The target is the DUF4426 domain-containing protein from Pseudoalteromonas.

Target sequence: MIKILLPLVILSGLAQAKADKPFTIDNTQIYTDTTLFYSDKNIRPQSSDFKVKSAITMSNEDGERAVLLSVENLSSGRRILEPHHLMVTYADGTAKVLTSLPDKLSFKGGEIINVTVNLDSSLYPVISLVTSNNLQ

Starting minibinder: DLFLEMLEVFLDMQVAEEEGDLDIDEAEKVVKEFRKIVKEEPTPQHKQILEKVEDFLEEAKKRQQ

Structure prediction before any mutation:
Amino acid sequence: MIKILLPLVILSGLAQAKADKPFTIDNTQIYTDTTLFYSDKNIRPQSSDFKVKSAITMSNEDGERAVLLSVENLSSGRRILEPHHLMVTYADGTAKVLTSLPDKLSFKGGEIINVTVNLDSSLYPVISLVTSNNLQ
Amino acid sequence: DLFLEMLEVFLDMQVAEEEGDLDIDEAEKVVKEFRKIVKEEPTPQHKQILEKVEDFLEEAKKRQQ
């Protein structure tokens, strides 16, 4: 783990704060098990075998939002993570099922993959990002 | 992007702790590397993630007691 971090530090020296507005952390632990704060309980992520393990939310001064997720495929078979498997909730109580992801994300059975999700600009911070398996 | 790489390491630590697999000695080594990064390049982003990781590790140690 530590050995991998050192080489990546050297390779990533192209970060340019002025090229894009820099992101900062909003929350390092968001509610992945509860979405009780959203107003329309009929909005639901499509049923899947995925579960969000952890999330770090970020924003910049233009109100752009991003979330770094750790996602697990709970099944024993290969699954593809689709946008409609994920639902975001904002601090104003609105919820949206996602409509896009950066790439097709194929997970082997039991695999955990870190996924960066870019979201539209919002006046409100993200308070949860969940799959059907985070909701109870 | 160094900030994103540091975030991924932090996220992995969070998952490891939830799984019961967080090694505190290895986590302390990560914190030391983050401190070195902040000393060499004290951006607001680097300072913020260091603070968050330090807070996380302190709480993780308490949970293991």

Every structure and every effect on binding described here was predicted by computation, and none was measured.

The first mutant, L11W, ranked far worse than the starting design, which remained the current lead. Leu11, on the binder's first helix, had nestled among the target's strand residues Ser54, Ala55, Ile56, Leu68, Leu69, Ser70 and Asn114. With tryptophan there, the binder could not be placed reliably, suggesting that this site had no room for a bulky double ring.

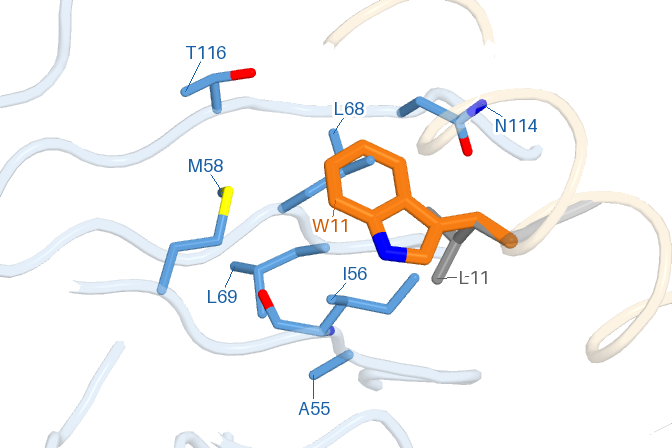
L11W laid onto the earlier pose, with the old side chain gray, the new one orange, and target residues including Ile56, Leu68 and Asn114 blue. Dashes in these pictures mark polar contacts in a single prediction; the discussion ignores those that don't recur across predictions.

With E18K, predicted affinity was higher, and this mutant became the current lead. Glu18 on helix 1 had only grazed the target's Lys53, whereas the new lysine hydrogen-bonded to that residue's backbone. Lysine can donate a hydrogen bond to a backbone carbonyl and a charged glutamate cannot, which may explain the gain. The binder's Lys52 also picked up a hydrogen bond to target Asn27.

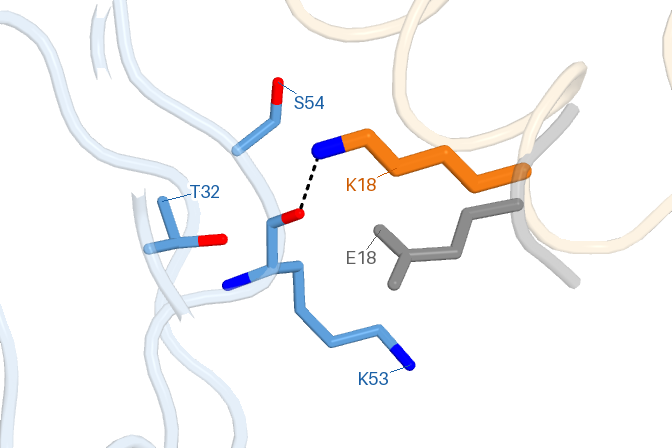
E18K with target Thr32, Lys53 and Ser54.

A16Q+K52D came out far behind in the prediction and was dropped. Lys52 on binder helix 3 had rested against target Ile25 while bonding to Asn27; the shorter, negatively charged aspartate lay against Thr28 instead. On helix 1, position 16 lost only a faint contact with target Ile2. The binder also shifted, drawing its Gln45 off target Pro22. Losing the lysine seemed the likelier cause, although the two substitutions were not separated.

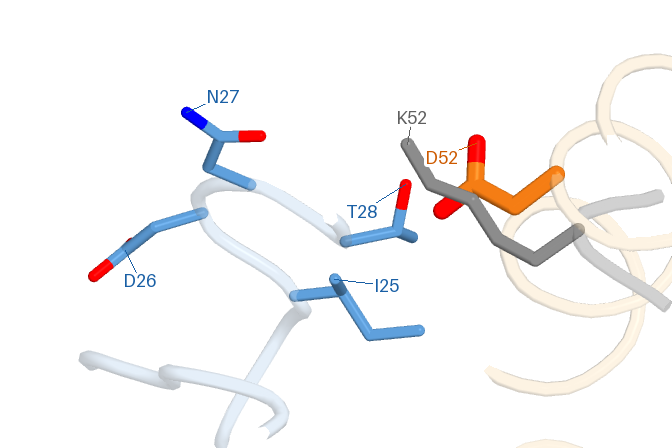
K52D beside target Ile25, Asp26, Asn27 and Thr28.

Computed binding went up with L7A+Q48N, and both substitutions were carried forward. Leu7 on helix 1 had packed against target Ile25, Ile56 and Met58, while alanine merely brushed Ile56 and Leu68. On helix 3, Asn48 preserved the glutamine's contacts with target Thr24 and Ile25, including the hydrogen bond to the Ile25 backbone. The binder resettled, bringing its Phe3 onto target Phe23 and Met58 and its Phe10 onto target Ile25. Smaller side chains may have let these rings approach, though neither substitution could be credited alone.

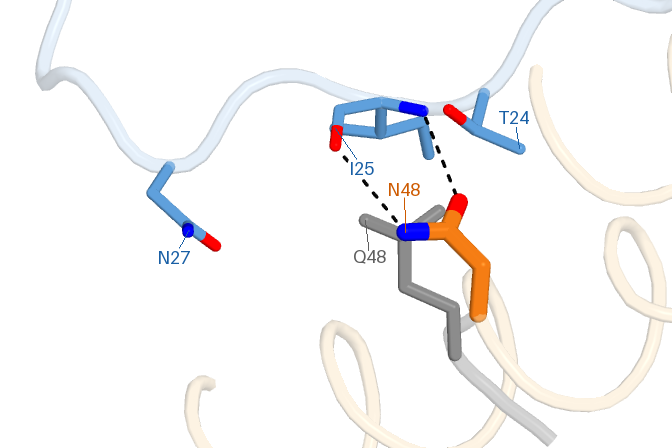
Q48N with target Thr24, Ile25 and Asn27.

The predicted effect of L11N+N48L was strongly negative, and the pair was discarded. No trustworthy pose emerged, so only the earlier contacts offered clues. Asparagine at binder position 11 put a polar amide where leucine had met the target's hydrophobic Ile56 and Leu68. Leucine at position 48 had no side-chain group able to bond to the backbone of target Ile25. Either change could have been responsible.

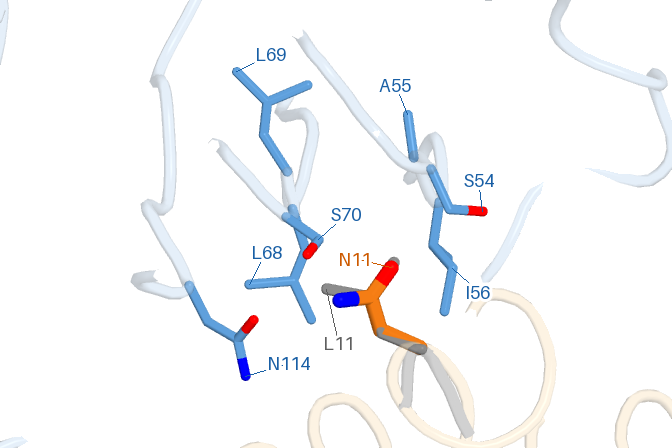
L11N laid onto the earlier pose, among target residues including Ser54, Ile56 and Leu68.

F34I+I49V ranked about level with the current lead and was not kept. Position 34 on binder helix 2 had no lasting contact with the target as either residue. On helix 3, valine leaned on target Ile25 just as Ile49 had, so a slightly smaller hydrophobic side chain appeared sufficient there.

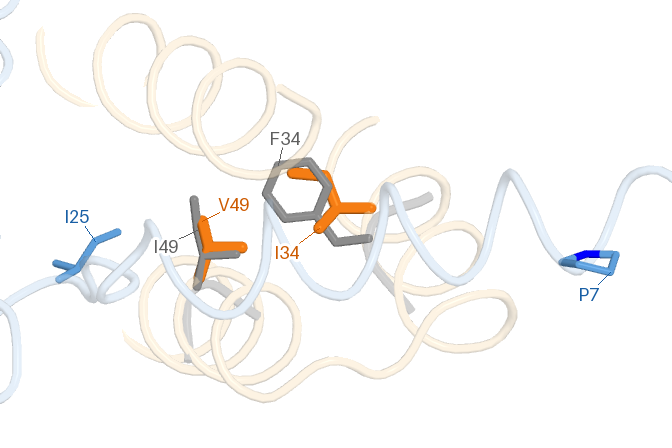
I49V and F34I with target Pro7 and Ile25.

For E5I+Q45M, predicted affinity was much lower, and the current lead stood. Position 5 on helix 1 made no steady contact before or after. Methionine at position 45 on helix 3 still touched target Pro22 but lacked the glutamine's hydrogen bond to the Phe23 backbone, and the binder's Asn48 lost its packing against target Ile25. Since methionine is about as long as glutamine, the missing amide was a plausible cause.

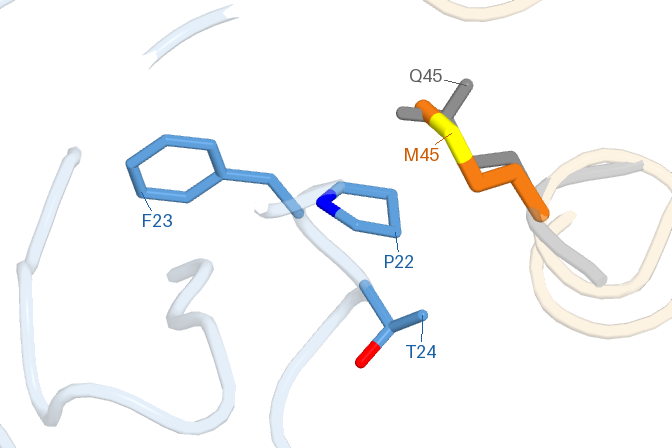
Q45M next to target Pro22, Phe23 and Thr24.

E5S+E26Y left computed binding essentially unchanged and was set aside. Serine at binder position 5 found no stable partner, and tyrosine at position 26 on helix 2 only skimmed target Pro7, where glutamate had made no steady contact. The pose moved, but so light a touch apparently added little.

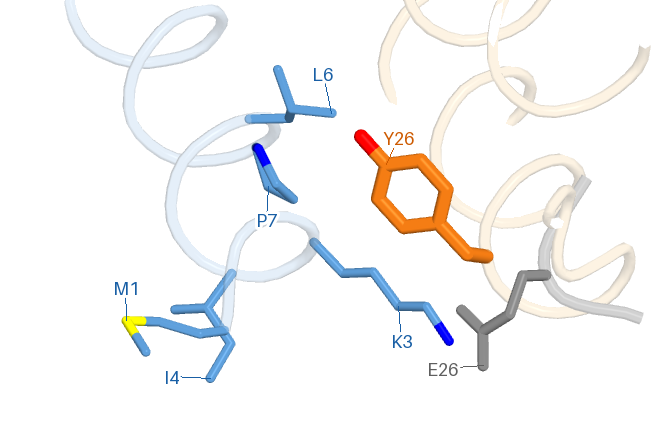
E26Y with target Met1, Lys3, Ile4, Leu6 and Pro7.

E8L+Q45Y ranked far worse and was rejected. Glu8 on helix 1 had lain against target Leu68, and leucine reached Asn114 as well. The binder's Tyr45 packed against target Pro22 and Thr24 in a shifted pose, but the hydrogen bond to the Phe23 backbone was again absent. The added packing may have been a poor exchange for that bond, although a cost from E8L could not be excluded.

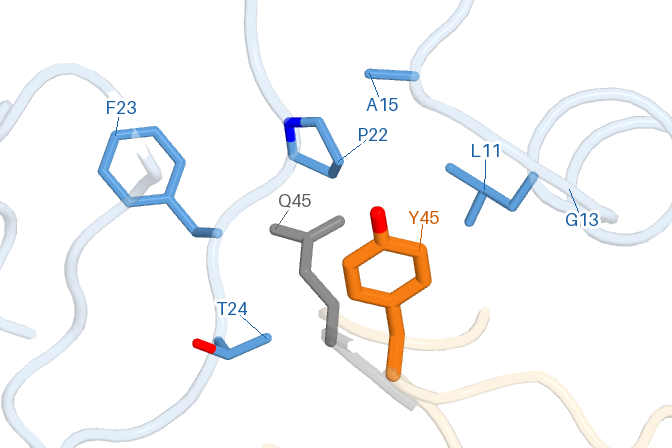
Q45Y with target residues including Pro22, Phe23 and Thr24.

The predicted effect of E8H was roughly neutral, so the current lead kept its glutamate. As the binder repositioned, histidine retained the contact with target Leu68, added packing against the target's Leu11 and Asn114, and hydrogen-bonded to Asn114. The richer contacts did not explain the flat result, a reminder that a new interaction need not be a net gain.

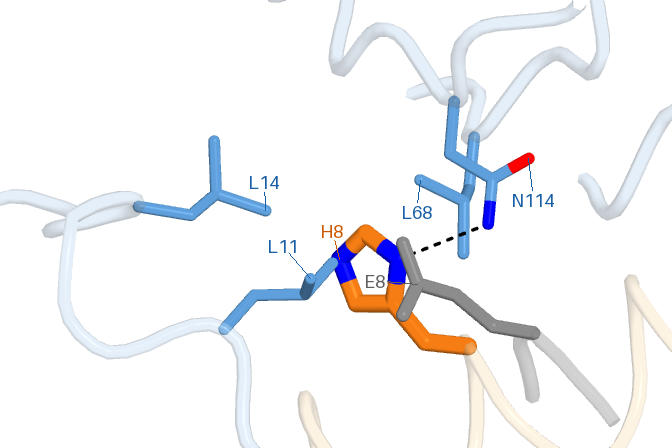
E8H among target Leu11, Leu14, Leu68 and Asn114.

F10M+F34W came out about even in the prediction and was not adopted. Phe10 on helix 1 had bridged target Ile25 and Ile56, while methionine reached only Ile56. Binder position 34 still had no steady contact, even as tryptophan. An aromatic ring therefore seemed dispensable at position 10, at least with another hydrophobic side chain in its place.

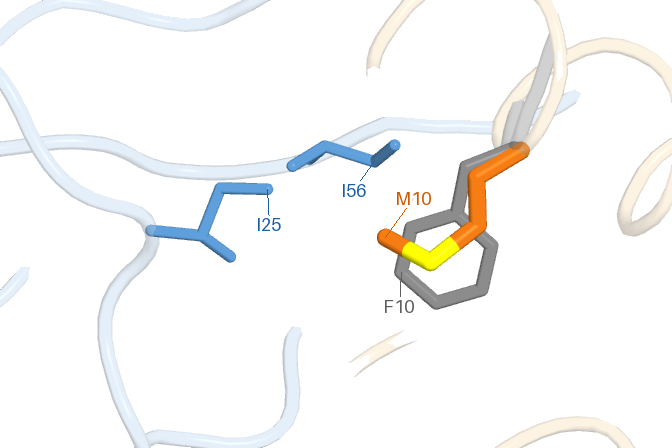
F10M with target Ile25 and Ile56.

E5K made no appreciable difference to predicted affinity, and the current lead was retained. Neither glutamate nor lysine at this helix 1 position engaged the target consistently, which probably explained why even a charge reversal was tolerated. Together with the neutral mutant containing serine here, this pointed toward Q45M as the source of the loss in E5I+Q45M.

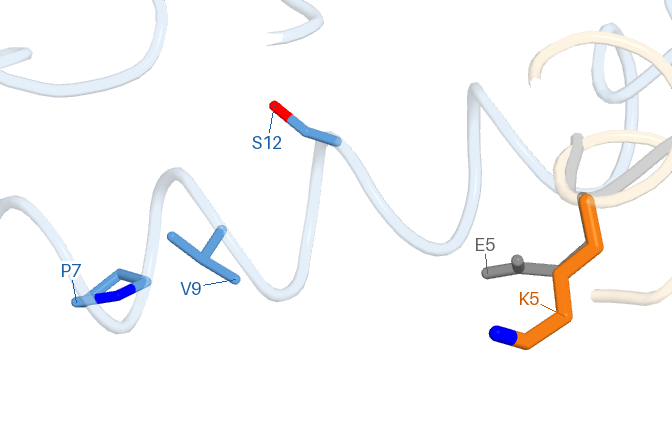
E5K with target Pro7, Val9 and Ser12.

Computed binding went down with K52M, so the lysine stayed. Methionine preserved the packing against target Ile25, but the contact and hydrogen bond with Asn27 disappeared and the pose changed. Lysine seemed to do two jobs on this target loop, packing with its hydrocarbon stem and bonding with its amino tip. Methionine could mimic only the stem, and the earlier aspartate had kept neither interaction.

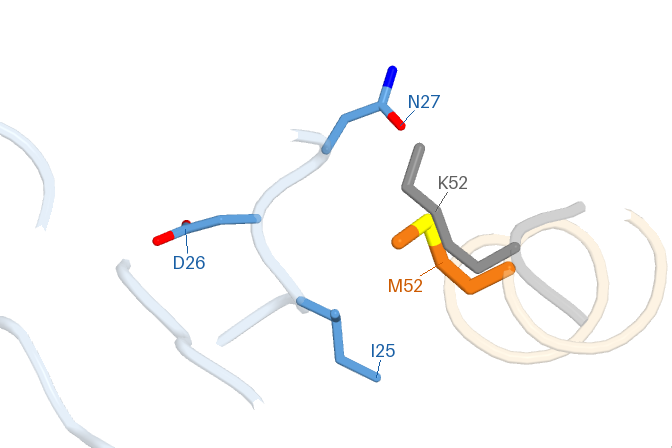
K52M beside target Ile25, Asp26 and Asn27.

L2I+Q45N came out behind in the prediction and was not taken further. Position 2 on helix 1 had no lasting target contact in either form. Asn45 only brushed target Pro22, Phe23 and Thr24, without the backbone hydrogen bond that glutamine had made. Asparagine carries the same amide on a chain one carbon shorter, so reach probably mattered here as well as chemistry.

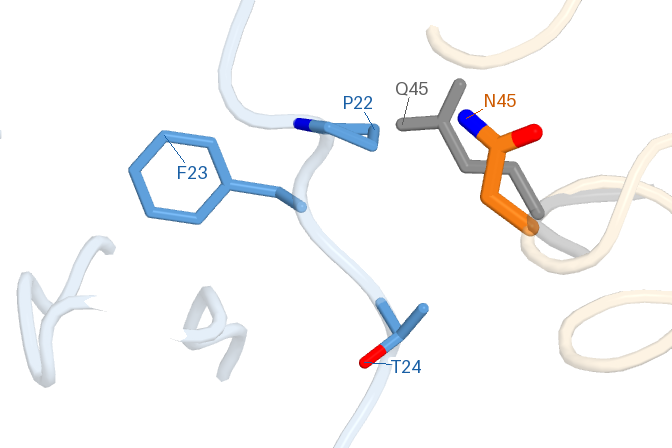
Q45N near target Pro22, Phe23 and Thr24.

L4M+L11I had a positive predicted effect and became the current lead. On helix 1, Leu4 had scarcely reached target Leu68 and Thr116, whereas methionine settled against Met58. Ile11 kept the leucine's target neighbors except Asn114, and the binder's Glu8 traded its packing against Leu68 for a hydrogen bond to that asparagine. Unlike tryptophan or asparagine, isoleucine matches leucine in both size and hydrophobicity, which probably suited the site. The gain could have come from either substitution or both.

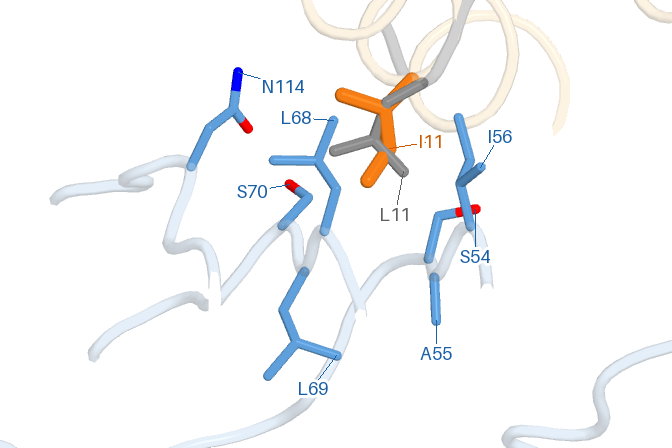
L11I with target Ser54, Ala55, Ile56, Leu68, Leu69, Ser70 and Asn114.

With Q14Y, predicted affinity was far lower, and the substitution was dropped. Gln14 on helix 1 had hydrogen-bonded to target Ser54 and packed against Ile56. Tyrosine instead lay against target Thr28 and Gln29, bonding to Gln29 and the Thr28 backbone. In the altered pose, the binder's Lys18 gained a hydrogen bond to target Thr32, while its Glu8 lost the one to Asn114. The large ring may have displaced the helix from a better seat on the target's strands.

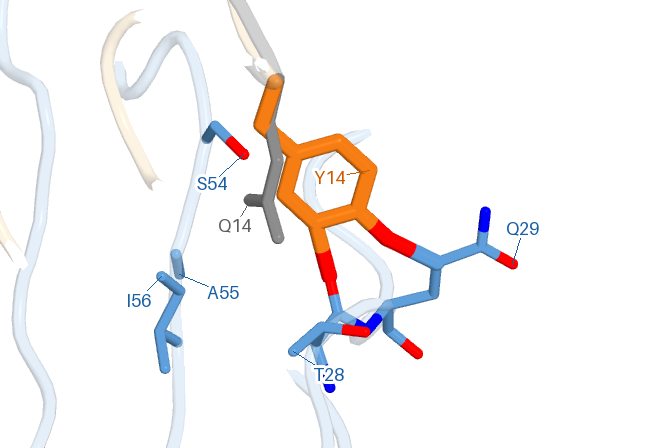
Q14Y, with the old binder laid onto the new pose, near target Thr28, Gln29, Ser54 and Ile56.

The best design overall carried L4M+L7A+L11I+E18K+Q48N. It ranked far better than the starting design, and its interface was predicted with confidence.

Final minibinder: DLFMEMAEVFIDMQVAEKEGDLDIDEAEKVVKEFRKIVKEEPTPQHKNILEKVEDFLEEAKKRQQ

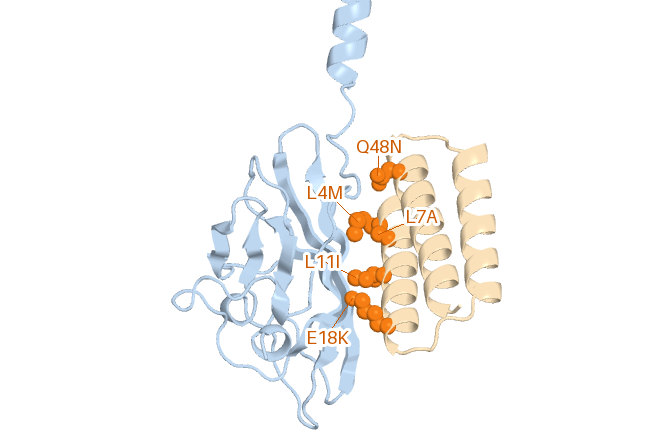
The whole final complex, with the target pale blue, the binder pale orange, and side chains that differ from the start as orange spheres.

Taken together, the predictions favored a binder that laid helix 1 across the target's strands and helix 3 along the loop from target Pro22 to Asn27. On helix 1, they favored a medium-sized hydrophobic residue, isoleucine or leucine, at position 11 against target Ile56 and Leu68. Hydrophobic side chains at binder positions 3, 4 and 10 covered target Ile25, Ile56 and Met58, with a small alanine sufficient at 7. Polar binder residues flanked this patch: Glu8 and Asp12 bonded to target Asn114, Gln14 to Ser54, and Lys18 to the backbone of Lys53. That target lysine also packed against the binder's Val15 and formed a salt bridge with its Glu19.

On helix 3, the predictions favored side chains able to hydrogen-bond to the target loop: glutamine at 45 for the Phe23 backbone, an amide at 48 for the Ile25 backbone, and lysine at 52 for Asn27, alongside isoleucine or valine at 49. Binder positions 5, 26 and 34 offered little to gain. The changes to avoid, some inferred from paired substitutions, were a very bulky or polar residue at 11, tyrosine at 14, and replacements at 45 or 52 that gave up their hydrogen bonds to the loop.